# Minibinder replacements against an Asp23/Gls24 family protein

The target is an Asp23/Gls24 family envelope stress response protein from Micrococcales.

Target sequence: MPSYRVTAAIGLLQPGVAAPDVLPQAVAVAESMTTVEAHDVAVVRGQARVTVRFQADDDQTARRVGWAVLARLDELADISGRSVTRRFGSRWYPVRAQT

Starting binder: GSFTFEEIDRLFEEALKGFNDWAEREISSGKLKSEEAKRRFKERLAKRAKDIFNSFVYLLDFNPDKEKAERRRRRIKRELEESVEKYAEKAERQ

Co-folded model of the target and the binder:
Amino acid sequence: MPSYRVTAAIGLLQPGVAAPDVLPQAVAVAESMTTVEAHDVAVVRGQARVTVRFQADDDQTARRVGWAVLARLDELADISGRSVTRRFGSRWYPVRAQT
Amino acid sequence: GSFTFEEIDRLFEEALKGFNDWAEREISSGKLKSEEAKRRFKERLAKRAKDIFNSFVYLLDFNPDKEKAERRRRRIKRELEESVEKYAEKAERQ
Repeated sequence: MPSYRVTAAIGLLQPGVAAPDVLPQAVAVAESMTTVEAHDVAVVRGQARVTVRFQADDDQTARRVGWAVLARLDELADISGRSVTRRFGSRWYPVRAQT
Repeated sequence: GSFTFEEIDRLFEEALKGFNDWAEREISSGKLKSEEAKRRFKERLAKRAKDIFNSFVYLLDFNPDKEKAERRRRRIKRELEESVEKYAEKAERQ
């Protein structure tokens, strides 16, 4: 089954949101829809980026999962740098918006 | 995963260096001649600094030692503000 990744940079937290709760809530959304393979927080170009890696049968399903995760993150914090990518071998490629 | 305060300090040094390097390149580009170009650059300075600051506030909030976190938050804010002012002034001299 193909691997996908949804990523966003975390900015200002919404009032009442504790930082340790952000990634678990995003992961919970993904877990409600599919298998989550991994998740983490890393610093990239000075911004804290959260990533959730998950399985989907195709790009359409992956977009649905990715958008649901991003929508949850957007409720918790200002986010930027939104992306959904698909793994091919050792590399990750953008999943295009449906046209 | 969480970050230790030492890791956050190192990551901030890298982020600040990247911010300063970017600002120096923009100023040296020769493209900051008009008042509009200078204004847009100052807006980008402020936005990038704010994005870095908010990300580091998020990272610091993982740690239960609030006194150490608050000291770092204040230092990070001060250093970013100093860099923004420095480069805004440099841009005006173009």

All structures and binding outcomes here are computed predictions, with no measurements behind them.

1. N54F/Y58I alters binder helix 2, where N54 meets target G11 and L12, and Y58 lies against target I10, L13, A19, V22 and A48. The mutant is predicted to engage the target far less tightly than the starting design, which remains the incumbent. No reliable bound structure emerges. Losing the ring from a hydrophobic patch is a plausible cause, but the two replacements cannot be separated.

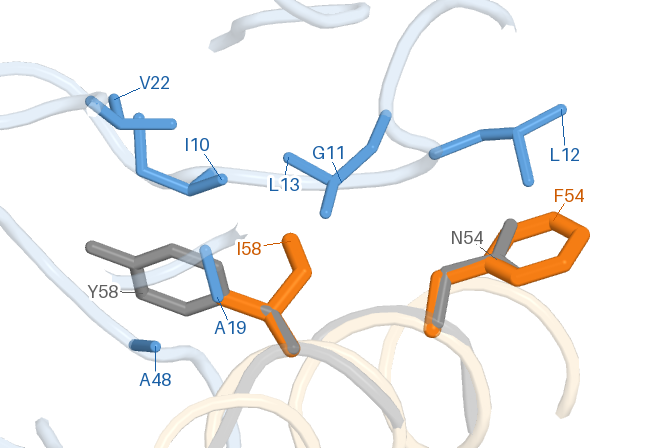
N54F/Y58I near target G11, L12 and L13, with old side chains gray, new ones orange and target residues blue. Here and below, any dashes link polar atoms that lie close in one sampled model; the text goes by what most predictions agree on, which may be fewer bonds.

2. D61N neutralizes a helix 2 aspartate that touches target A19 and hydrogen-bonds to its backbone. The prediction is a probable improvement, and this mutant becomes the incumbent. N61 only grazes target A19 and P20. Removing a charge beside nonpolar residues may be worth more than the hydrogen bond.

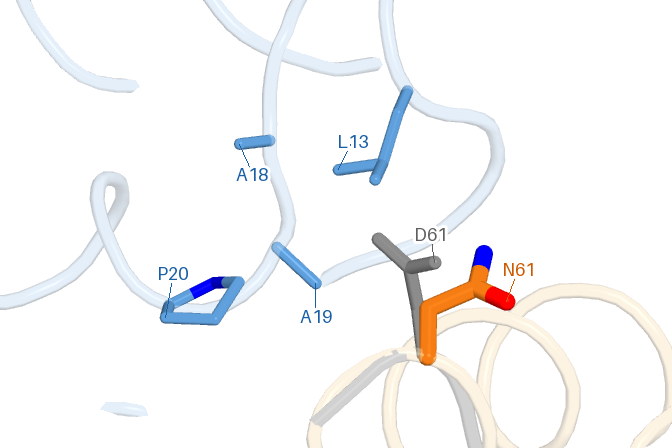
D61N beside target A19 and P20.

3. Y58L puts an aliphatic side chain in place of the ring contacting target I10, L13, A19, V22 and A48. In short, predicted binding is much worse. The binder cannot be placed with confidence, suggesting that hydrophobicity without tyrosine's shape and reach is insufficient.

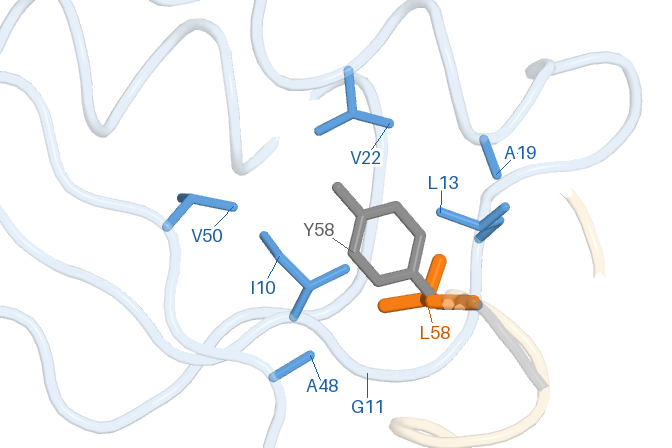
Y58L among target I10, L13, A19, V22 and A48.

4. L59T shortens a helix 2 side chain resting on target A48. The mutant is classed as affinity-reducing in the prediction. T59 just brushes target V43 and A48, although binder F3 gains contact with target V43, and binder F56 with target G46. Threonine probably buries less nonpolar surface and suits the helix less well.

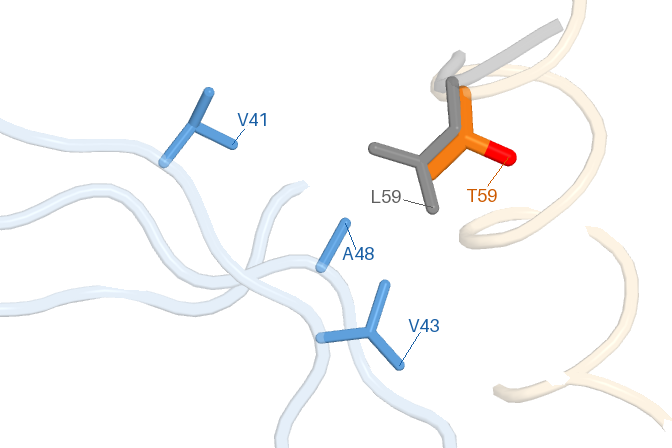
L59T with target V41, V43 and A48.

5. N54S/S55A trims two neighbors: N54 touches target G11 and L12, while S55 touches target Q47 and A48 and hydrogen-bonds to the backbone of I10 and A48. Computed affinity turns out far lower. There is no dependable complex to inspect. Alanine cannot make serine's side-chain hydrogen bonds, a likely cost, though N54S may contribute.

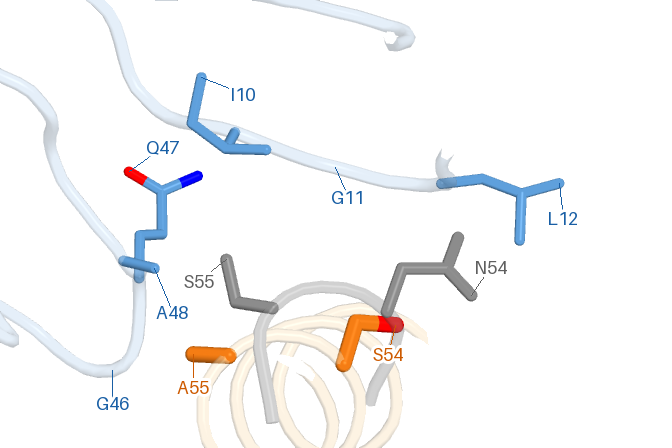
N54S/S55A with target I10, G11, L12 and A48.

6. Y58R brings a positive charge to the tyrosine's site among target I10, L13, A19, V22 and A48. This binder is expected to engage far less tightly than the incumbent. Its placement is uncertain, and the nonpolar patch presumably offers little compensation for burying a charge.

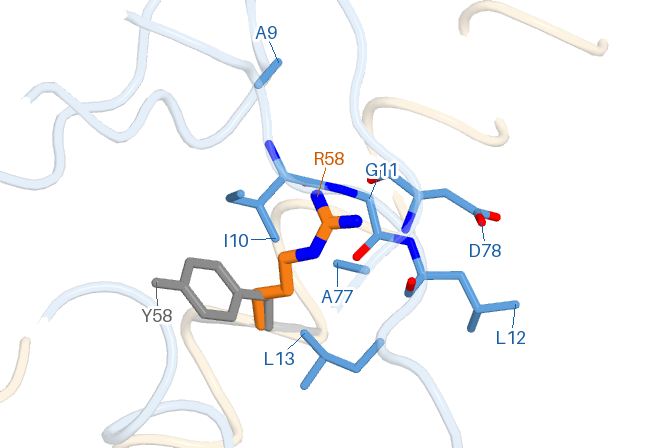
Y58R near target I10, L13 and D78.

7. D51F replaces a helix 2 aspartate that hardly reaches target Q47. The modelled result is a probable improvement, and the replacement joins D61N in the incumbent. F51 spreads across target A9, I10, G11, Q47, I79 and S80, while binder I52 loses contact with target G46. The ring likely helps by covering strand surface that aspartate leaves unused.

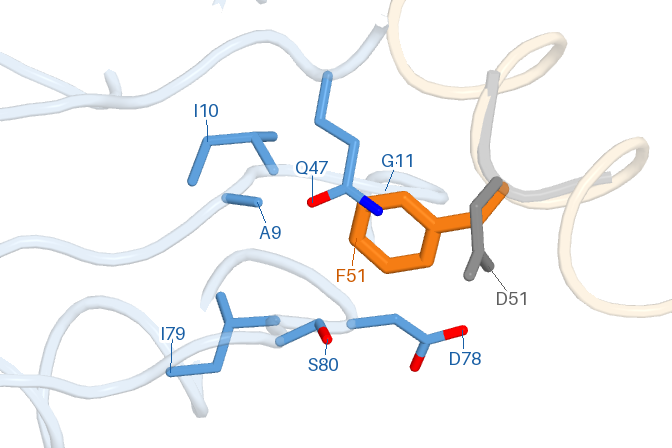
D51F with target A9, I10, G11, Q47, I79 and S80.

8. N61G/F62M changes two helix 2 residues facing target A19 and P20, which N61 skims and F62 presses against. In a word, predicted binding is better, and both replacements are carried forward. G61 stays marginal, M62 keeps only A19, and binder Y58 now also reaches target V50. Less bulk may let the tyrosine settle deeper, but neither replacement can be credited alone.

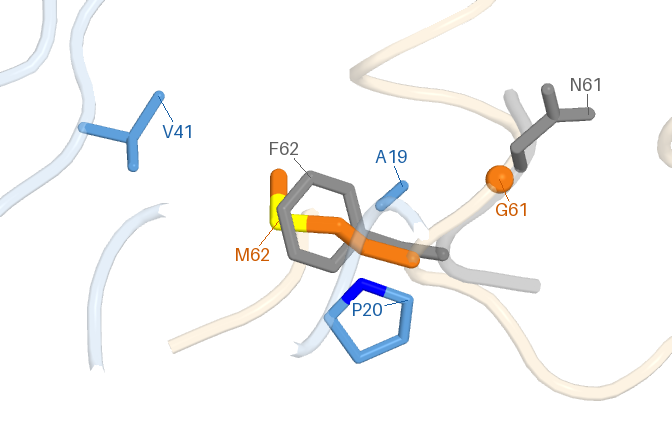
N61G/F62M with target A19, P20 and V41.

9. L11N makes a helix 1 residue touching target V43 polar. The computed classification is affinity-neutral, so the incumbent keeps L11. N11 still meets V43, and binder F3 adds target A42 and V43. This contact apparently does not require leucine.

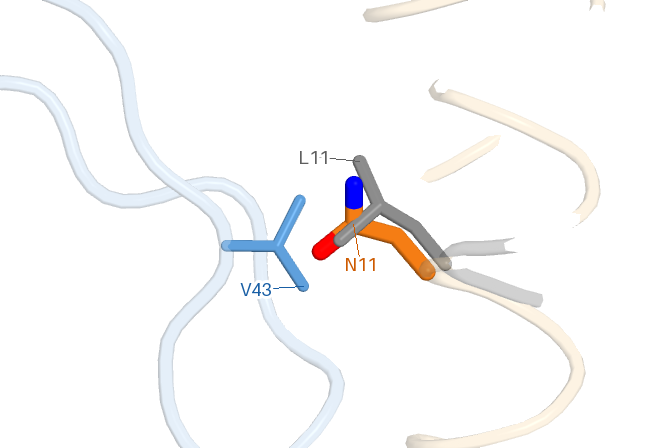
L11N beside target V43.

10. Y58M puts a flexible chain where the ring meets target I10, L13, A19, V22, A48 and V50. Predicted affinity turns out lower. M58 retains I10, L13 and A19 but loses the rest. Methionine may adapt to the patch better than leucine does, yet it covers only part of it.

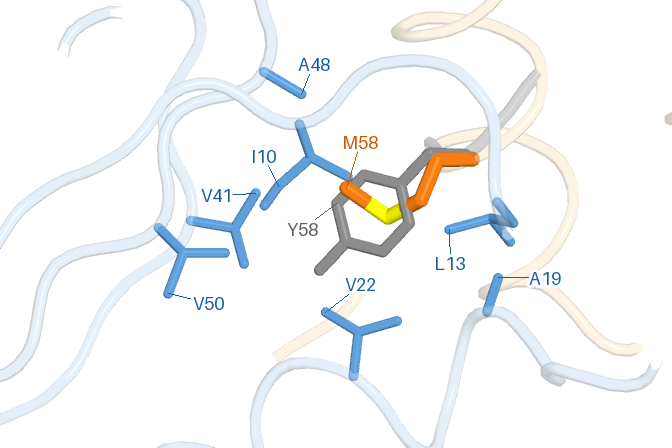
Y58M among target I10, L13, A19, V22, A48 and V50.

11. F3L/Y58H changes a binder loop residue lying on target V41, along with the tyrosine in the patch around target I10 and V22. The mutant is modelled as engaging far less tightly than the incumbent. No trustworthy binding arrangement is found. Histidine's smaller, more polar ring is the likely problem, given the other position 58 mutants, but F3L is not tested alone.

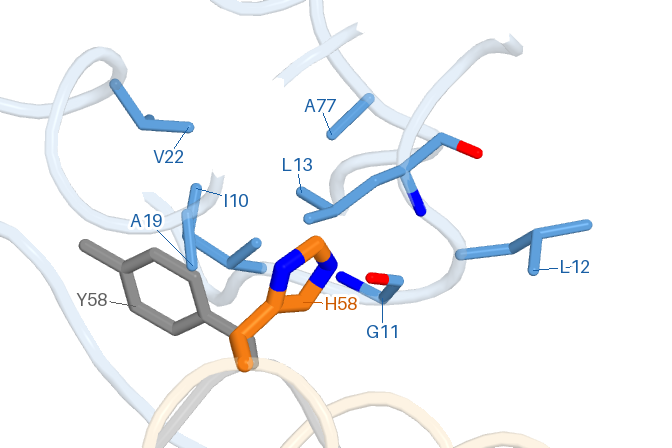
Y58H near target I10, L13, A19 and V22.

12. F51I exchanges the ring covering target A9, I10, G11, Q47, I79 and S80 for a branched side chain. The prediction is a probable impairment. I51 holds only Q47, although binder L59 picks up target V43. Isoleucine seems too short to span the strands.

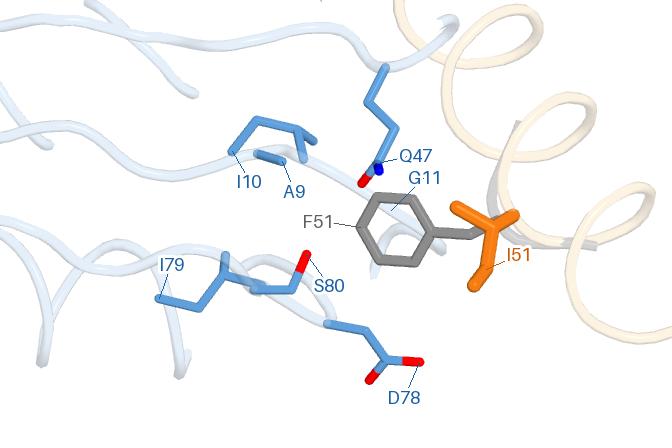
F51I with target A9, Q47, I79 and S80.

13. L11R/L59Q replaces the leucines touching target V43 and A48, respectively. Put briefly, expected binding is much worse. The bound position is unresolved. Two polar side chains may disrupt these hydrophobic contacts. Earlier mutants suggest position 59 is the more sensitive, but tolerance of asparagine at 11 need not extend to arginine.

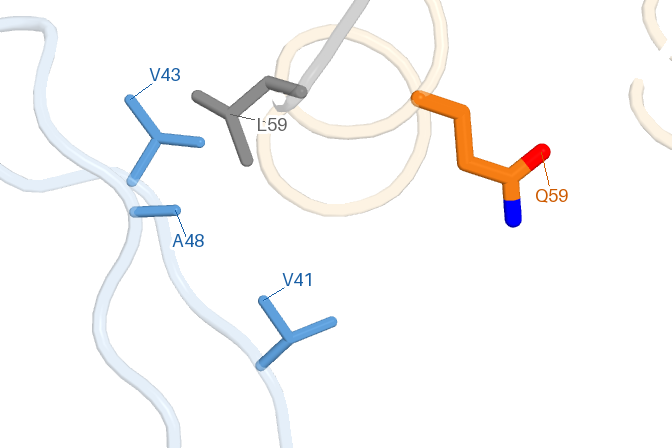
L59Q with target V41, V43 and A48.

14. F51V/G61Q shrinks the residue spanning target A9, I10, G11, Q47, I79 and S80, and enlarges the glycine near target A19 and P20. The predicted classification is affinity-reducing. V51 keeps only Q47, Q61 lightly touches target L13, A19 and P20, and binder F56 gains target G46. The resemblance to F51I points to the lost ring, without excluding an effect of G61Q.

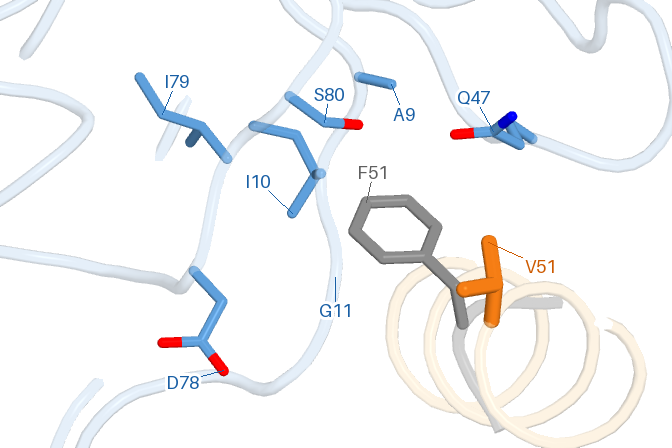
F51V with target A9, Q47, I79 and S80.

15. I52A truncates a helix 2 residue that, in the incumbent, again contacts target G46. Computed affinity turns out essentially unchanged, and I52 stays. A52 scarcely reaches G46, so this contact probably contributes little.

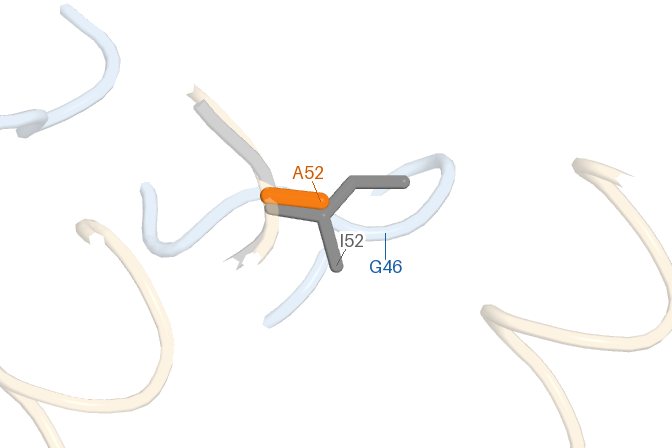
I52A beside target G46.

16. A15N/S55E enlarges a helix 1 alanine grazing target G46, and the serine hydrogen-bonded to the backbone of target I10 and A48. The modelled result is a probable impairment, and a large one. No convincing complex forms in the model. Glutamate likely cannot fit the serine's site or donate its hydrogen bond, though A15N may share responsibility.

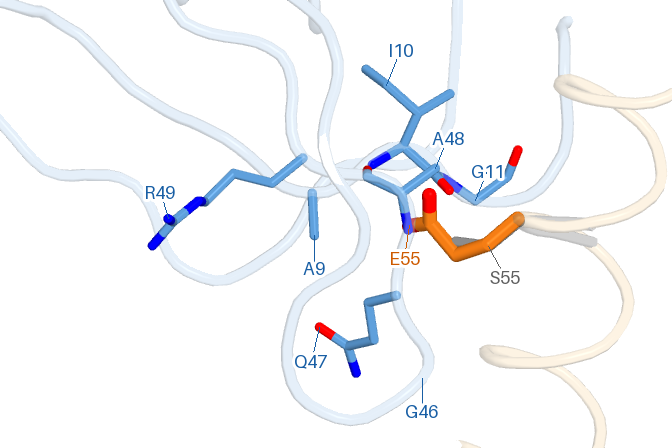
S55E near target I10, Q47 and A48.

17. S55V changes only that serine, which sits against target Q47 and A48 and bonds to the I10 and A48 backbone. Summed up, predicted binding is much worse. The binder has no well-defined placement. Valine lacks the hydroxyl and adds branching, so lost hydrogen bonds and crowding are both plausible causes.

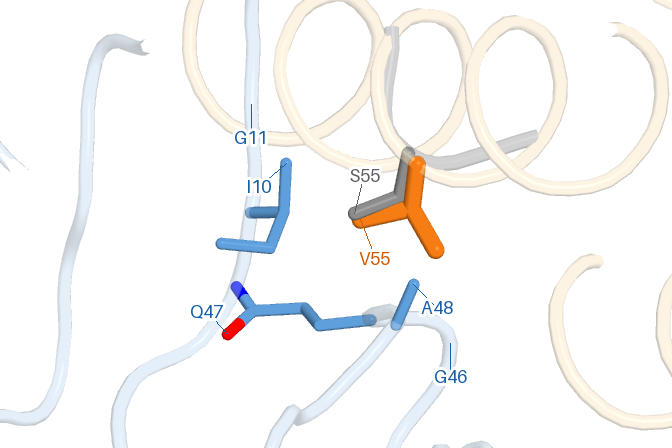
S55V near target I10, Q47 and A48.

The best design is mutant 8, which carries D51F/D61G/F62M relative to the start. It is predicted to bind far better than the starting binder, with a confidently modelled interface.

Final binder: GSFTFEEIDRLFEEALKGFNDWAEREISSGKLKSEEAKRRFKERLAKRAKFIFNSFVYLLGMNPDKEKAERRRRRIKRELEESVEKYAEKAERQ

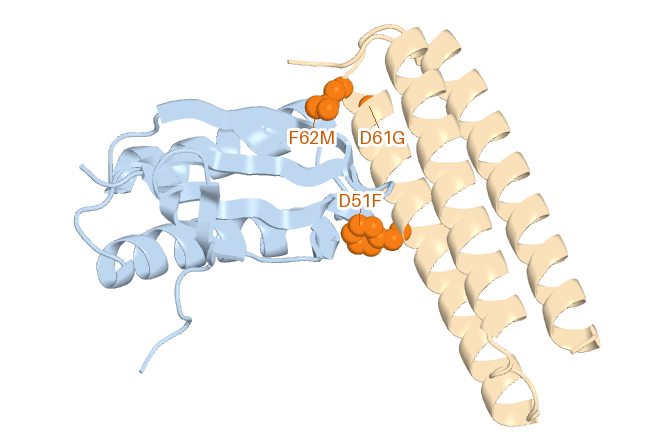
The final complex, with the target pale blue, the binder pale orange and D51F/D61G/F62M as orange spheres.

The predictions favor an interface carried by binder helix 2, chiefly positions 51, 55 and 58. Position 58 prefers tyrosine in the hydrophobic patch formed by target I10, L13, A19, V22, A48 and V50. Position 55 prefers a small serine that can hydrogen-bond to the backbone of target I10 and A48. Position 51 prefers phenylalanine, which reaches across the target strands to I79 and S80.

In support, the models favor leucine at binder 59 and an uncharged residue at 61, with G61 and M62 the best pairing tried. Binder N54 and F3 are prudent to keep, though neither is changed alone, while positions 11 and 52 tolerate asparagine and alanine, respectively. The predictions argue against aliphatic or charged residues at 58, short branched ones at 51, polar ones at 59, and anything at 55 that gives up the hydroxyl or adds bulk.